# A minibinder against a Chloroflexota HARE-type domain

A lone tyrosine is the only aromatic residue in the site considered here, a largely helical surface of leucines, arginines and lysines. It belongs to an HTH HARE-type domain-containing protein from Chloroflexota, of which this sequence may be a single domain.

Target: MKEILESRINLLRSQLADIEQRRDYVQAQLRLLEDIAQLLEKYPTLGEGLVGLFRQTTMPRRRRTRELVNALMDVLKTSPQGMELEAIRKALLERGIQVPGKNEQMQRARLTLIFRKNQDLFQRVRRGVYQLKV

The starting design was a minibinder of 90 residues with three helices.

Starting binder: MNPEAVEAFKDLIEDAFFDAFEELVSADIDADELARLMEAAFDNFYRTFVTVARKNGIQSAEEIFDEVKEEYREVARELVEERRRRERRS

Predicted starting complex, target first:
């Protein structure tokens, strides 16, 4: 009985901590965007090329990036010698997995970024060819 | 310093770079112009992001911006090379 109650309490504490972290992230992003908007009101030419910041492009990509990393590991397990970026992209598409990007070129760029950020899991065999790190 | 604020700052920089690159690769321009405009985008964003980050207590704003910039410089190089290969086949 006591152990079950403590387990419930610990779960709630964990959930609360997660909610607080997400709140802190959103508050920080809001403050940064508000200050950017004020700066651009004063200096409009600094806003050239920043239109994308005012389009909603944020939090879901972060969660999907984690899911995408897991899918990349699954794909590369099938070809231990490595795979070309386009083959990897097509393999993800065949599995019904969305890769962010307006076109195939930008989708490949997204994958390259993920590989570079996760060099503990992946390694580059040569330009455009990636494998699981041993 | 708040690690959530650093993460939020990095995300905004990445969103700006990625969006700018999507616009540039969609434009009807050659590989040399693409390379030049991608490099200019890095310079255009620097003052805005670093100024705002410092105001929000992110002390290593320049270092963080440069770190993200170097990641996207590698991406830019790949995109430009891809365009050059296409131009040679034409």

All structures were computer models, and effects on binding were predicted from them rather than measured. In each round, a script swapped residues in the incumbent, the best binder so far, and the variant was compared with it.

## Round 1

Phe18→Gln probably left the binder holding the target less tightly. On helix 1, the ring had rested against target Gly101, Met106 and Arg110, which glutamine only grazed. It apparently gave up a nonpolar contact and offered little in return.

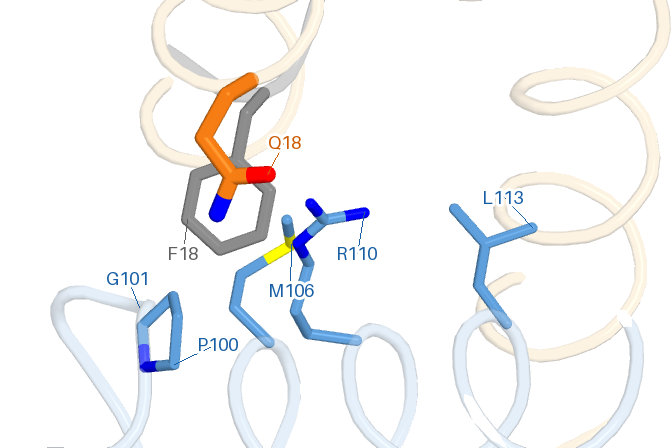
Phe18→Gln near target Gly101, Met106 and Arg110, with the old side chain gray, the new one orange and target residues blue. Dashes in these pictures mark polar contacts in a single prediction; the text goes by what most predictions agree on, which may be fewer bonds.

## Round 2

The Phe18→Leu/Glu22→Asp/Asn56→His/Glu71→Lys variant was predicted to perform worse than the incumbent. Leu18 kept contact with target Arg110 but lost Gly101 and Met106. Asp22 gained a salt bridge to Arg110, and His56 preserved the hydrogen bond to target Asp35. Lys71 brought positive charge close to target Lys117, a plausible cost, though no swap could be singled out.

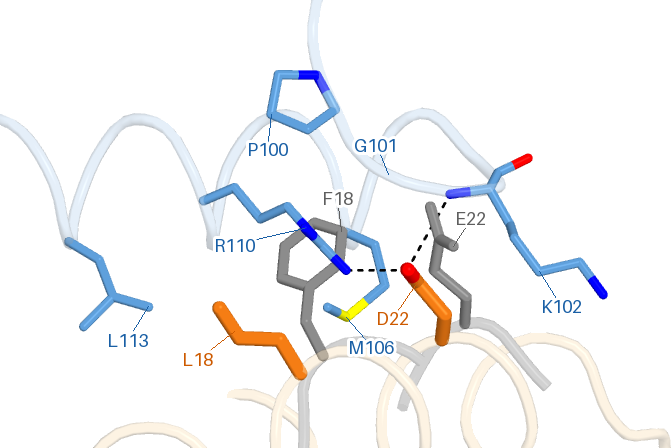
Phe18→Leu/Glu22→Asp with target Gly101, Lys102, Met106 and Arg110.

## Round 3

Phe49→Gln made the design a far poorer binder in the prediction. The helix 2 phenylalanine had nestled against target Ile36, Leu50 and Leu53, and the variant could not be placed reliably. A polar amide probably suited this hydrophobic patch badly.

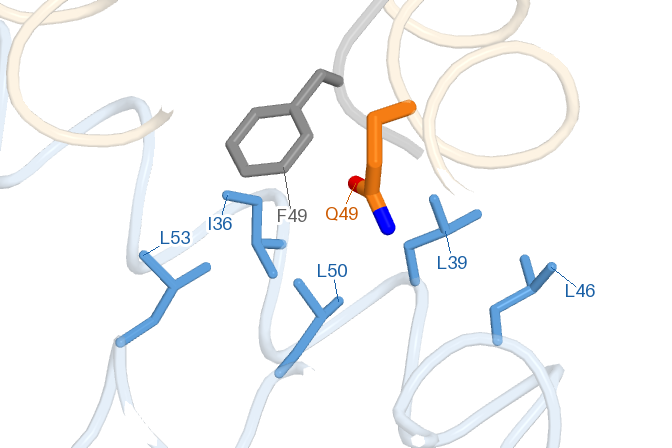
Phe49→Gln laid onto the earlier pose, with target Ile36, Leu50 and Leu53.

## Round 4

Val75→Thr had little effect on predicted binding. On helix 3, packing against target Leu113 gave way to a hydrogen bond with target Arg116, perhaps an even trade between residues of similar shape. Valine stayed.

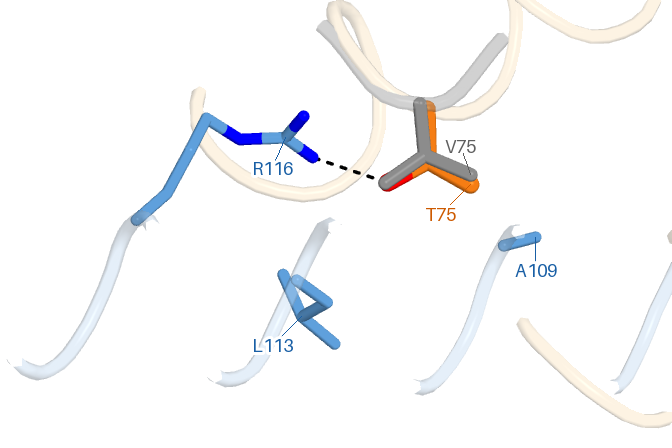
Val75→Thr with target Ala109, Leu113 and Arg116.

## Round 5

Modelled binding of the Val52→Met variant was severely impaired. Valine on helix 2 had fitted against target Leu32, Asp35 and Ile36, whereas methionine retained only Ile36. Both are hydrophobic, so the compact, branched shape seemed to matter.

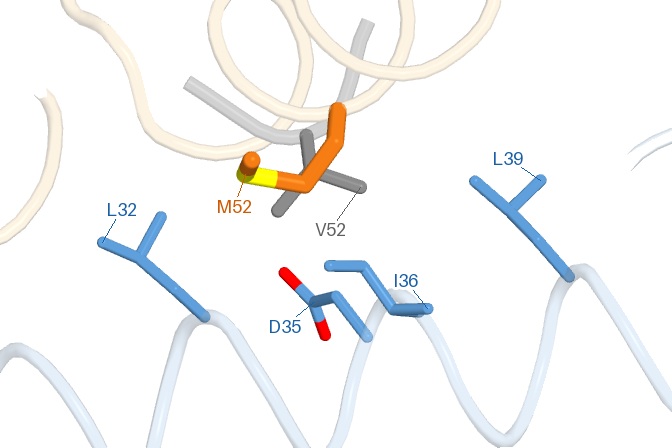
Val52→Met with target Leu32, Asp35 and Ile36.

## Round 6

With Glu7→Ser, expected binding stayed about level. Like the glutamate, this helix 1 serine leaned on target Tyr25, and it added a hydrogen bond to target Arg62. That brought no clear advantage, and the swap was not kept.

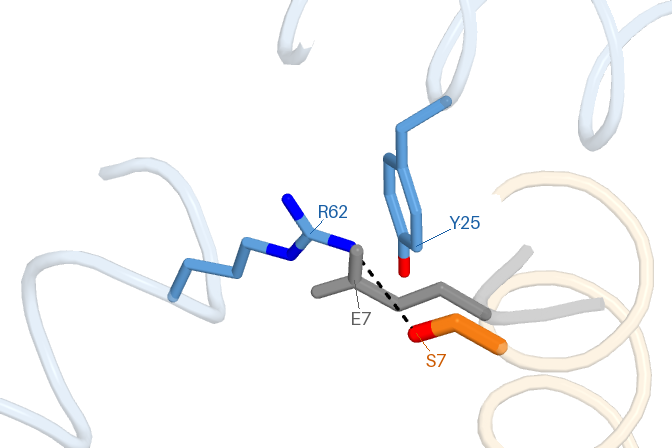
Glu7→Ser with target Tyr25 and Arg62.

## Round 7

Glu74→Val probably tightened binding, and the variant became the incumbent. This helix 3 position lost its salt bridge to target Arg116 but still packed against it, while binder Glu4 gained a bridge to target Arg62. Exposed ion pairs are often worth little in water, but the contacts did not clearly explain the gain.

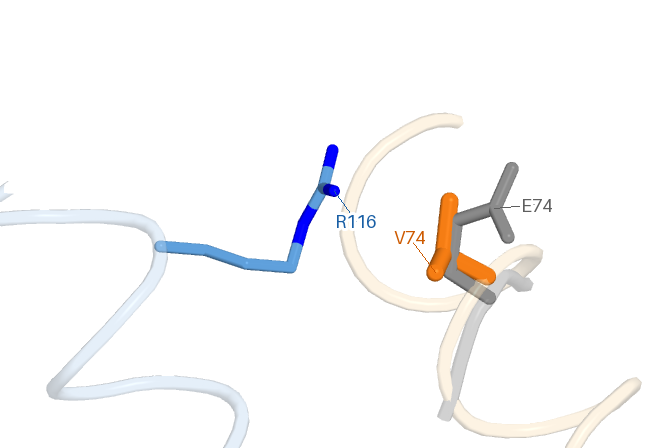
Glu74→Val with target Arg116.

## Round 8

The Glu4→Ala/Phe45→Leu/Arg47→Lys/Glu78→Leu variant performed on par with the incumbent in the models and was set aside. Ala4 lost target Gln21 and Arg62, Leu45 kept target Leu50 but not Gly49, and Lys47 made no lasting contact. Leu78 surrendered a salt bridge to target Arg127, which binder Glu81 took up. The lost contacts were either dispensable or offset.

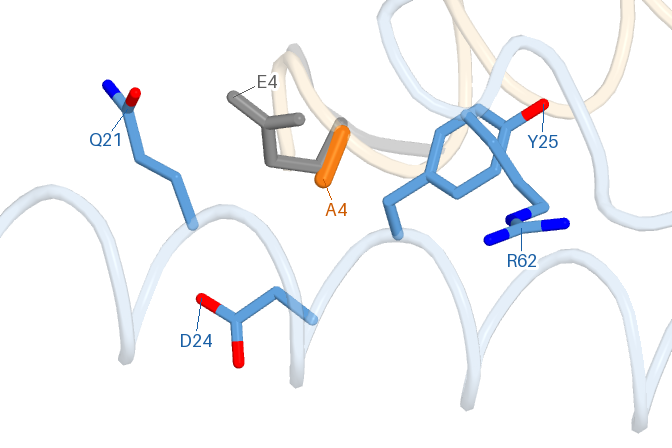
Glu4→Ala with target Gln21, Asp24, Tyr25 and Arg62.

## Round 9

Glu23→Tyr yielded a poorer predicted binder. The helix 1 glutamate had paired with target Lys102, while tyrosine found no stable partner. Removing an acid from beside this basic loop was the likely cost.

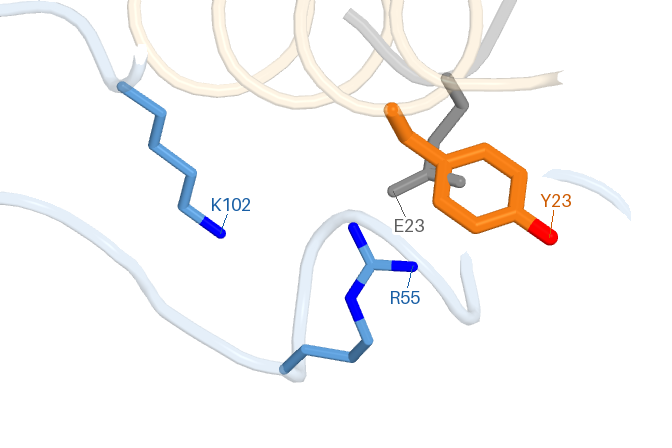
Glu23→Tyr with target Arg55 and Lys102.

## Round 10

Asp11→Glu/Asp15→Asn/Ser26→Trp/Ile58→Leu sharply weakened predicted binding, leaving no trustworthy arrangement of the complex. On helix 1, Asp11 and Asp15 had formed salt bridges with target Arg61, and Asp11 had hydrogen-bonded to target Tyr25. Binder Ser26 and Ile58 had been marginal contacts. Disturbing the acids may have hurt, but the other swaps could not be excluded.

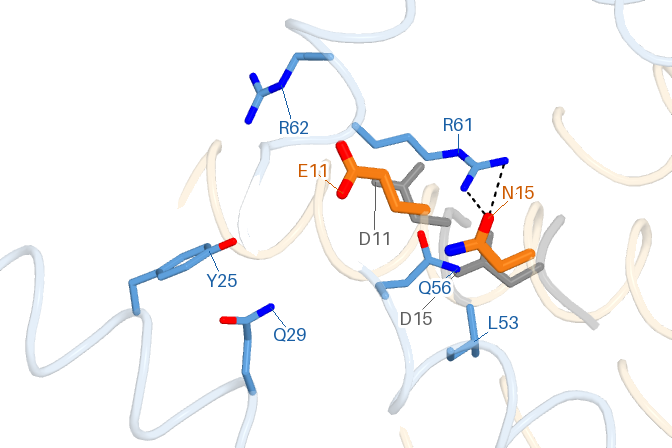
Asp11→Glu/Asp15→Asn with target Tyr25, Arg61 and Arg62.

## Round 11

In predicted binding, the Glu7→Leu variant was essentially unchanged, and it was not adopted. Leucine kept the packing on target Tyr25 but gave up the incumbent's salt bridge to target Arg62. Together with the serine result, this suggested a tolerant position.

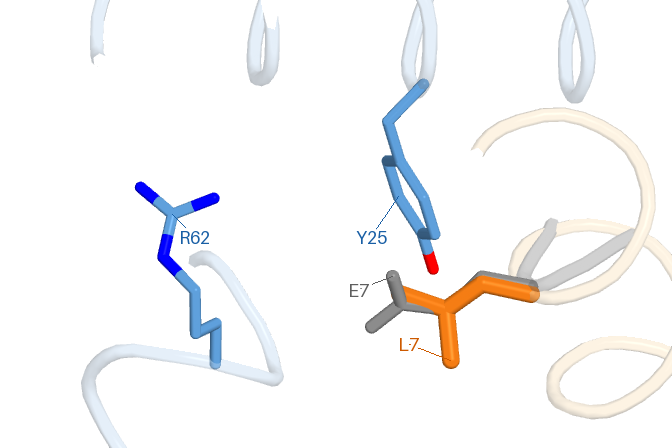
Glu7→Leu with target Tyr25 and Arg62.

## Round 12

With Asn56→Asp, computed binding fell steeply. The helix 2 asparagine had touched target Leu32 and hydrogen-bonded to target Asp35, whereas aspartate held no consistent contact. Replacing the amide with a carboxylate removed a hydrogen-bond donor and probably introduced repulsion from Asp35.

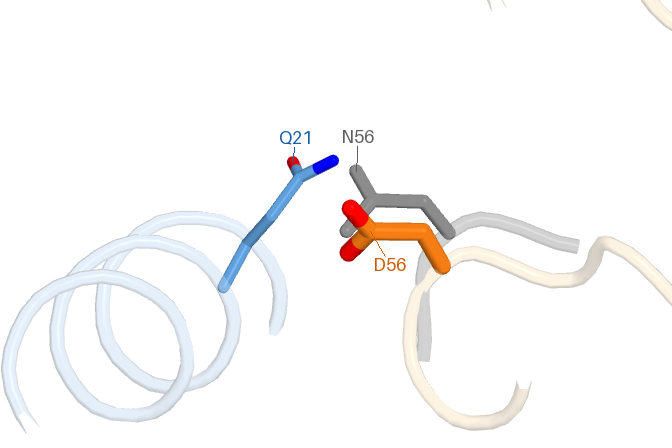
Asn56→Asp, with the old binder laid onto the new pose and target Gln21 drawn.

## Round 13

Glu7→Leu/Lys55→Leu/Val74→Ile/Leu79→Lys probably left the binder far less tightly bound, and its placement was uncertain. Binder Lys55 had paired with target Asp35, Val74 had touched target Arg116, and Leu79 had lain against target Gln105 and Met106. Leu7 alone had been tolerated, which pointed toward the other swaps without distinguishing among them.

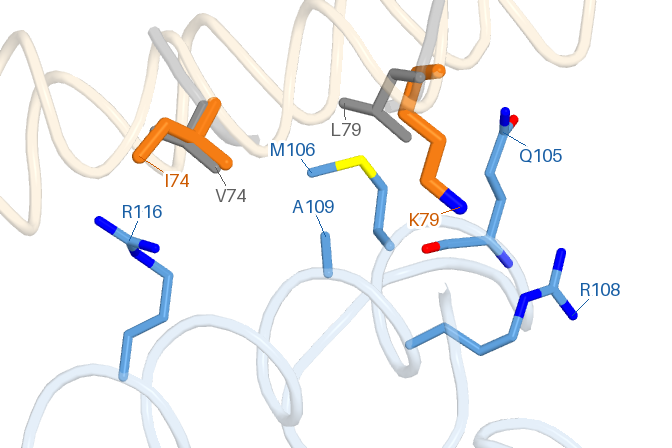
Leu79→Lys/Val74→Ile laid onto the earlier pose, with target Gln105, Met106 and Arg116.

## Round 14

The Phe21→Leu/Glu22→Asp/Thr48→Ile/Glu71→Asp variant was predicted to outperform the incumbent and replaced it. On helix 1, Leu21 and Asp22 preserved their predecessors' contacts around target Met106. Where Thr48 had touched only target Leu39, isoleucine also reached Ile36, Leu46 and Leu50. Asp71 turned a glancing contact with target Arg116 into a salt bridge. Fuller hydrophobic packing and charge pairing were both plausible contributors, but no swap was isolated.

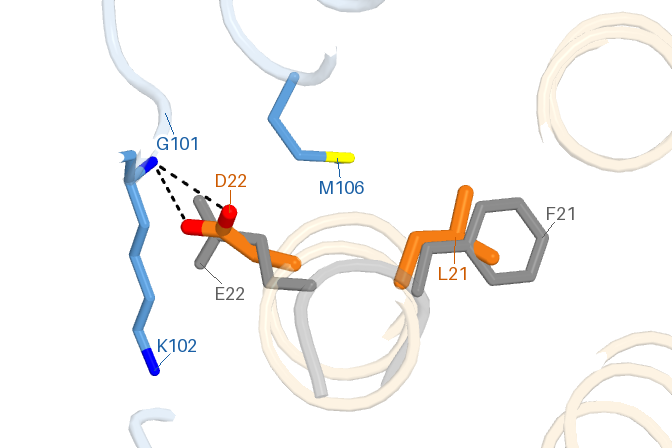
Phe21→Leu/Glu22→Asp with target Gly101, Lys102 and Met106.

## Round 15

Phe49→Thr made the design a weaker binder in the models. The ring had covered target Ile36 and Leu53, but threonine merely brushed Ile36. Like the glutamine result, this suggested that the patch needed a large nonpolar side chain.

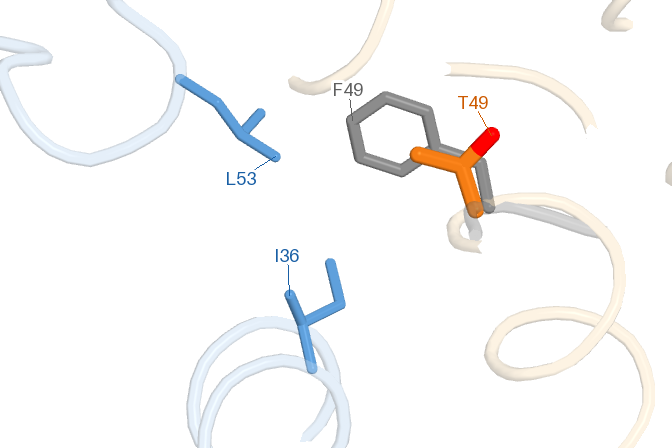
Phe49→Thr with target Ile36 and Leu53.

## Round 16

Ile58→Val weakened predicted binding. This loop residue had scarcely reached target Leu32, and valine lost even that contact, while binder Ile48 no longer packed on target Leu50. Isoleucine may have helped position helix 2, since its direct contact explained little.

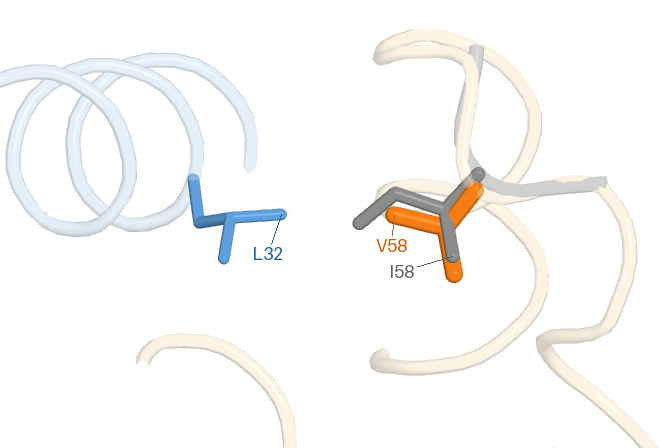
Ile58→Val with target Leu32.

## Round 17

Modelled binding of the Phe18→Asp variant was improved, making it the incumbent. The ring had spread over target Pro100, Gly101, Met106, Arg110 and Leu113. Aspartate gave up most of that packing but formed salt bridges with target Arg61 and Arg110. Since neutral glutamine had fared worse than phenylalanine, the benefit probably came from charge rather than polarity alone.

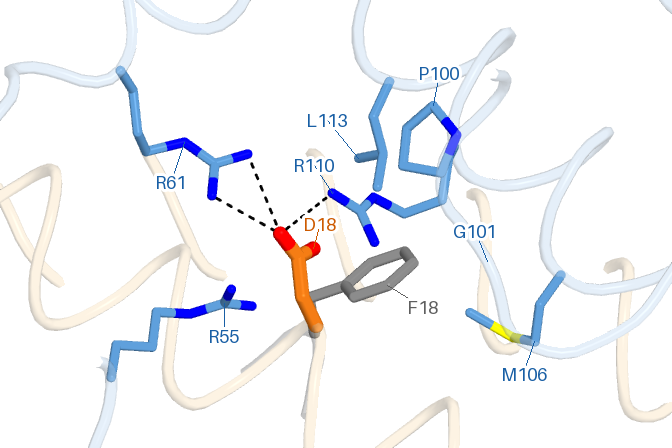
Phe18→Asp with target Arg61, Met106, Arg110 and Leu113.

## Round 18

With Asp71→Leu, expected binding went down. Leucine on helix 3 packed against target Leu113, Arg116 and Lys117 but could not keep the salt bridge to Arg116. In this basic neighborhood, the acid seemed worth more than the added contact.

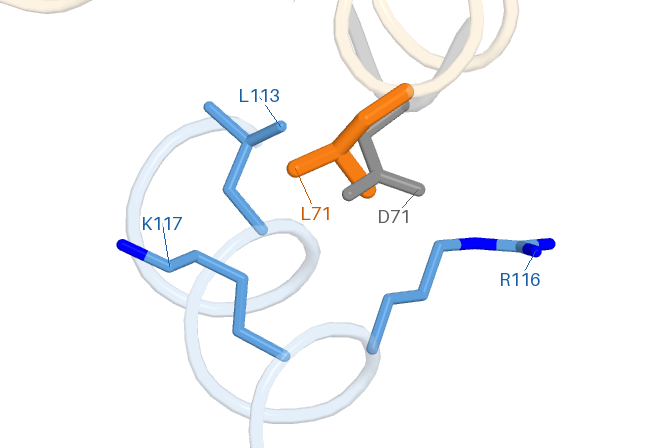
Asp71→Leu with target Leu113, Arg116 and Lys117.

## Round 19

Glu4→Gln/Glu7→Ile/Asp11→Tyr/Val52→Lys probably loosened binding greatly, and no dependable model of the complex emerged. The swaps removed the acids facing target Tyr25, including Asp11 with its hydrogen bonds to Tyr25 and the target Arg61 backbone. They also put a long, charged chain where valine had met target Leu32, Asp35 and Ile36. The methionine result made Lys52 a suspect, but did not establish its role.

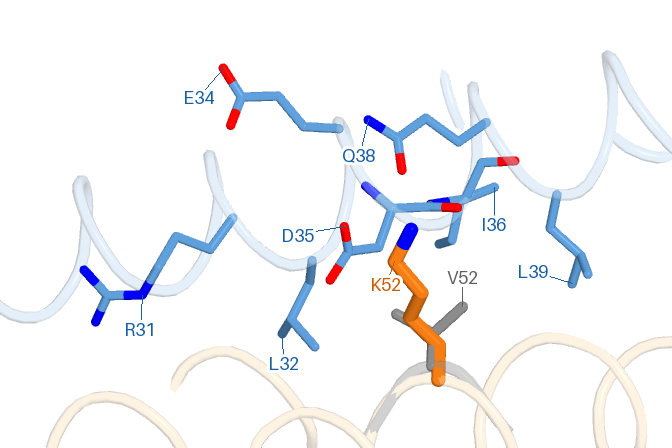
Val52→Lys laid onto the earlier pose, with target Leu32, Asp35 and Ile36.

## What the target wants

The best design came from round 17 and carried Phe18→Asp/Phe21→Leu/Glu22→Asp/Thr48→Ile/Glu71→Asp/Glu74→Val. It was predicted to bind far better than the starting design, through a confidently modelled interface.

Final binder: MNPEAVEAFKDLIEDAFDDALDELVSADIDADELARLMEAAFDNFYRIFVTVARKNGIQSAEEIFDEVKEDYRVVARELVEERRRRERRS

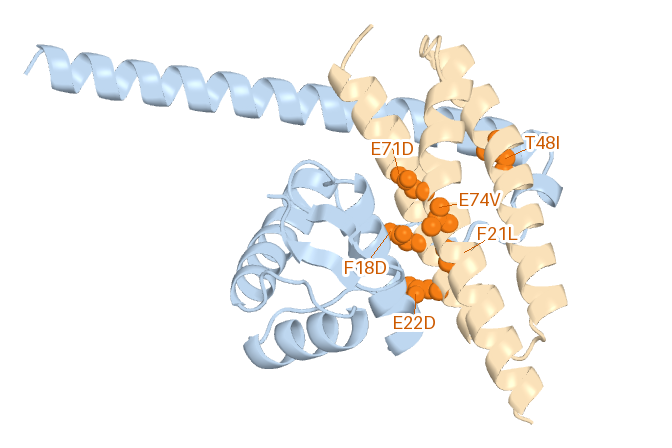
The final complex, with the target pale blue, the binder pale orange and side chains that differ from the start as orange spheres.

The predictions favored fitted hydrophobic side chains on binder helix 2, facing target Leu32, Ile36 and the neighboring leucines. That meant a large ring at 49, compact valine at 52 and possibly isoleucine at 48, with Ile58 retained in the following loop. Beside target Asp35, they favored a neutral hydrogen-bond donor at binder position 56.

Toward the basic surface, they favored binder acids: Asp18 for target Arg61 and Arg110, Glu23 for target Lys102, and Asp71 for target Arg116. Binder Asp11, Asp15, Lys55 and Leu79 also made contacts, but were tested only in combinations. Not every acid was needed, since valine did better at 74 and position 7 accepted serine or leucine.

The changes to avoid, according to these predictions, were small or polar residues at binder position 49, a long chain at 52, an acid at 56, and uncharged replacements for the acids at 18, 23 and 71.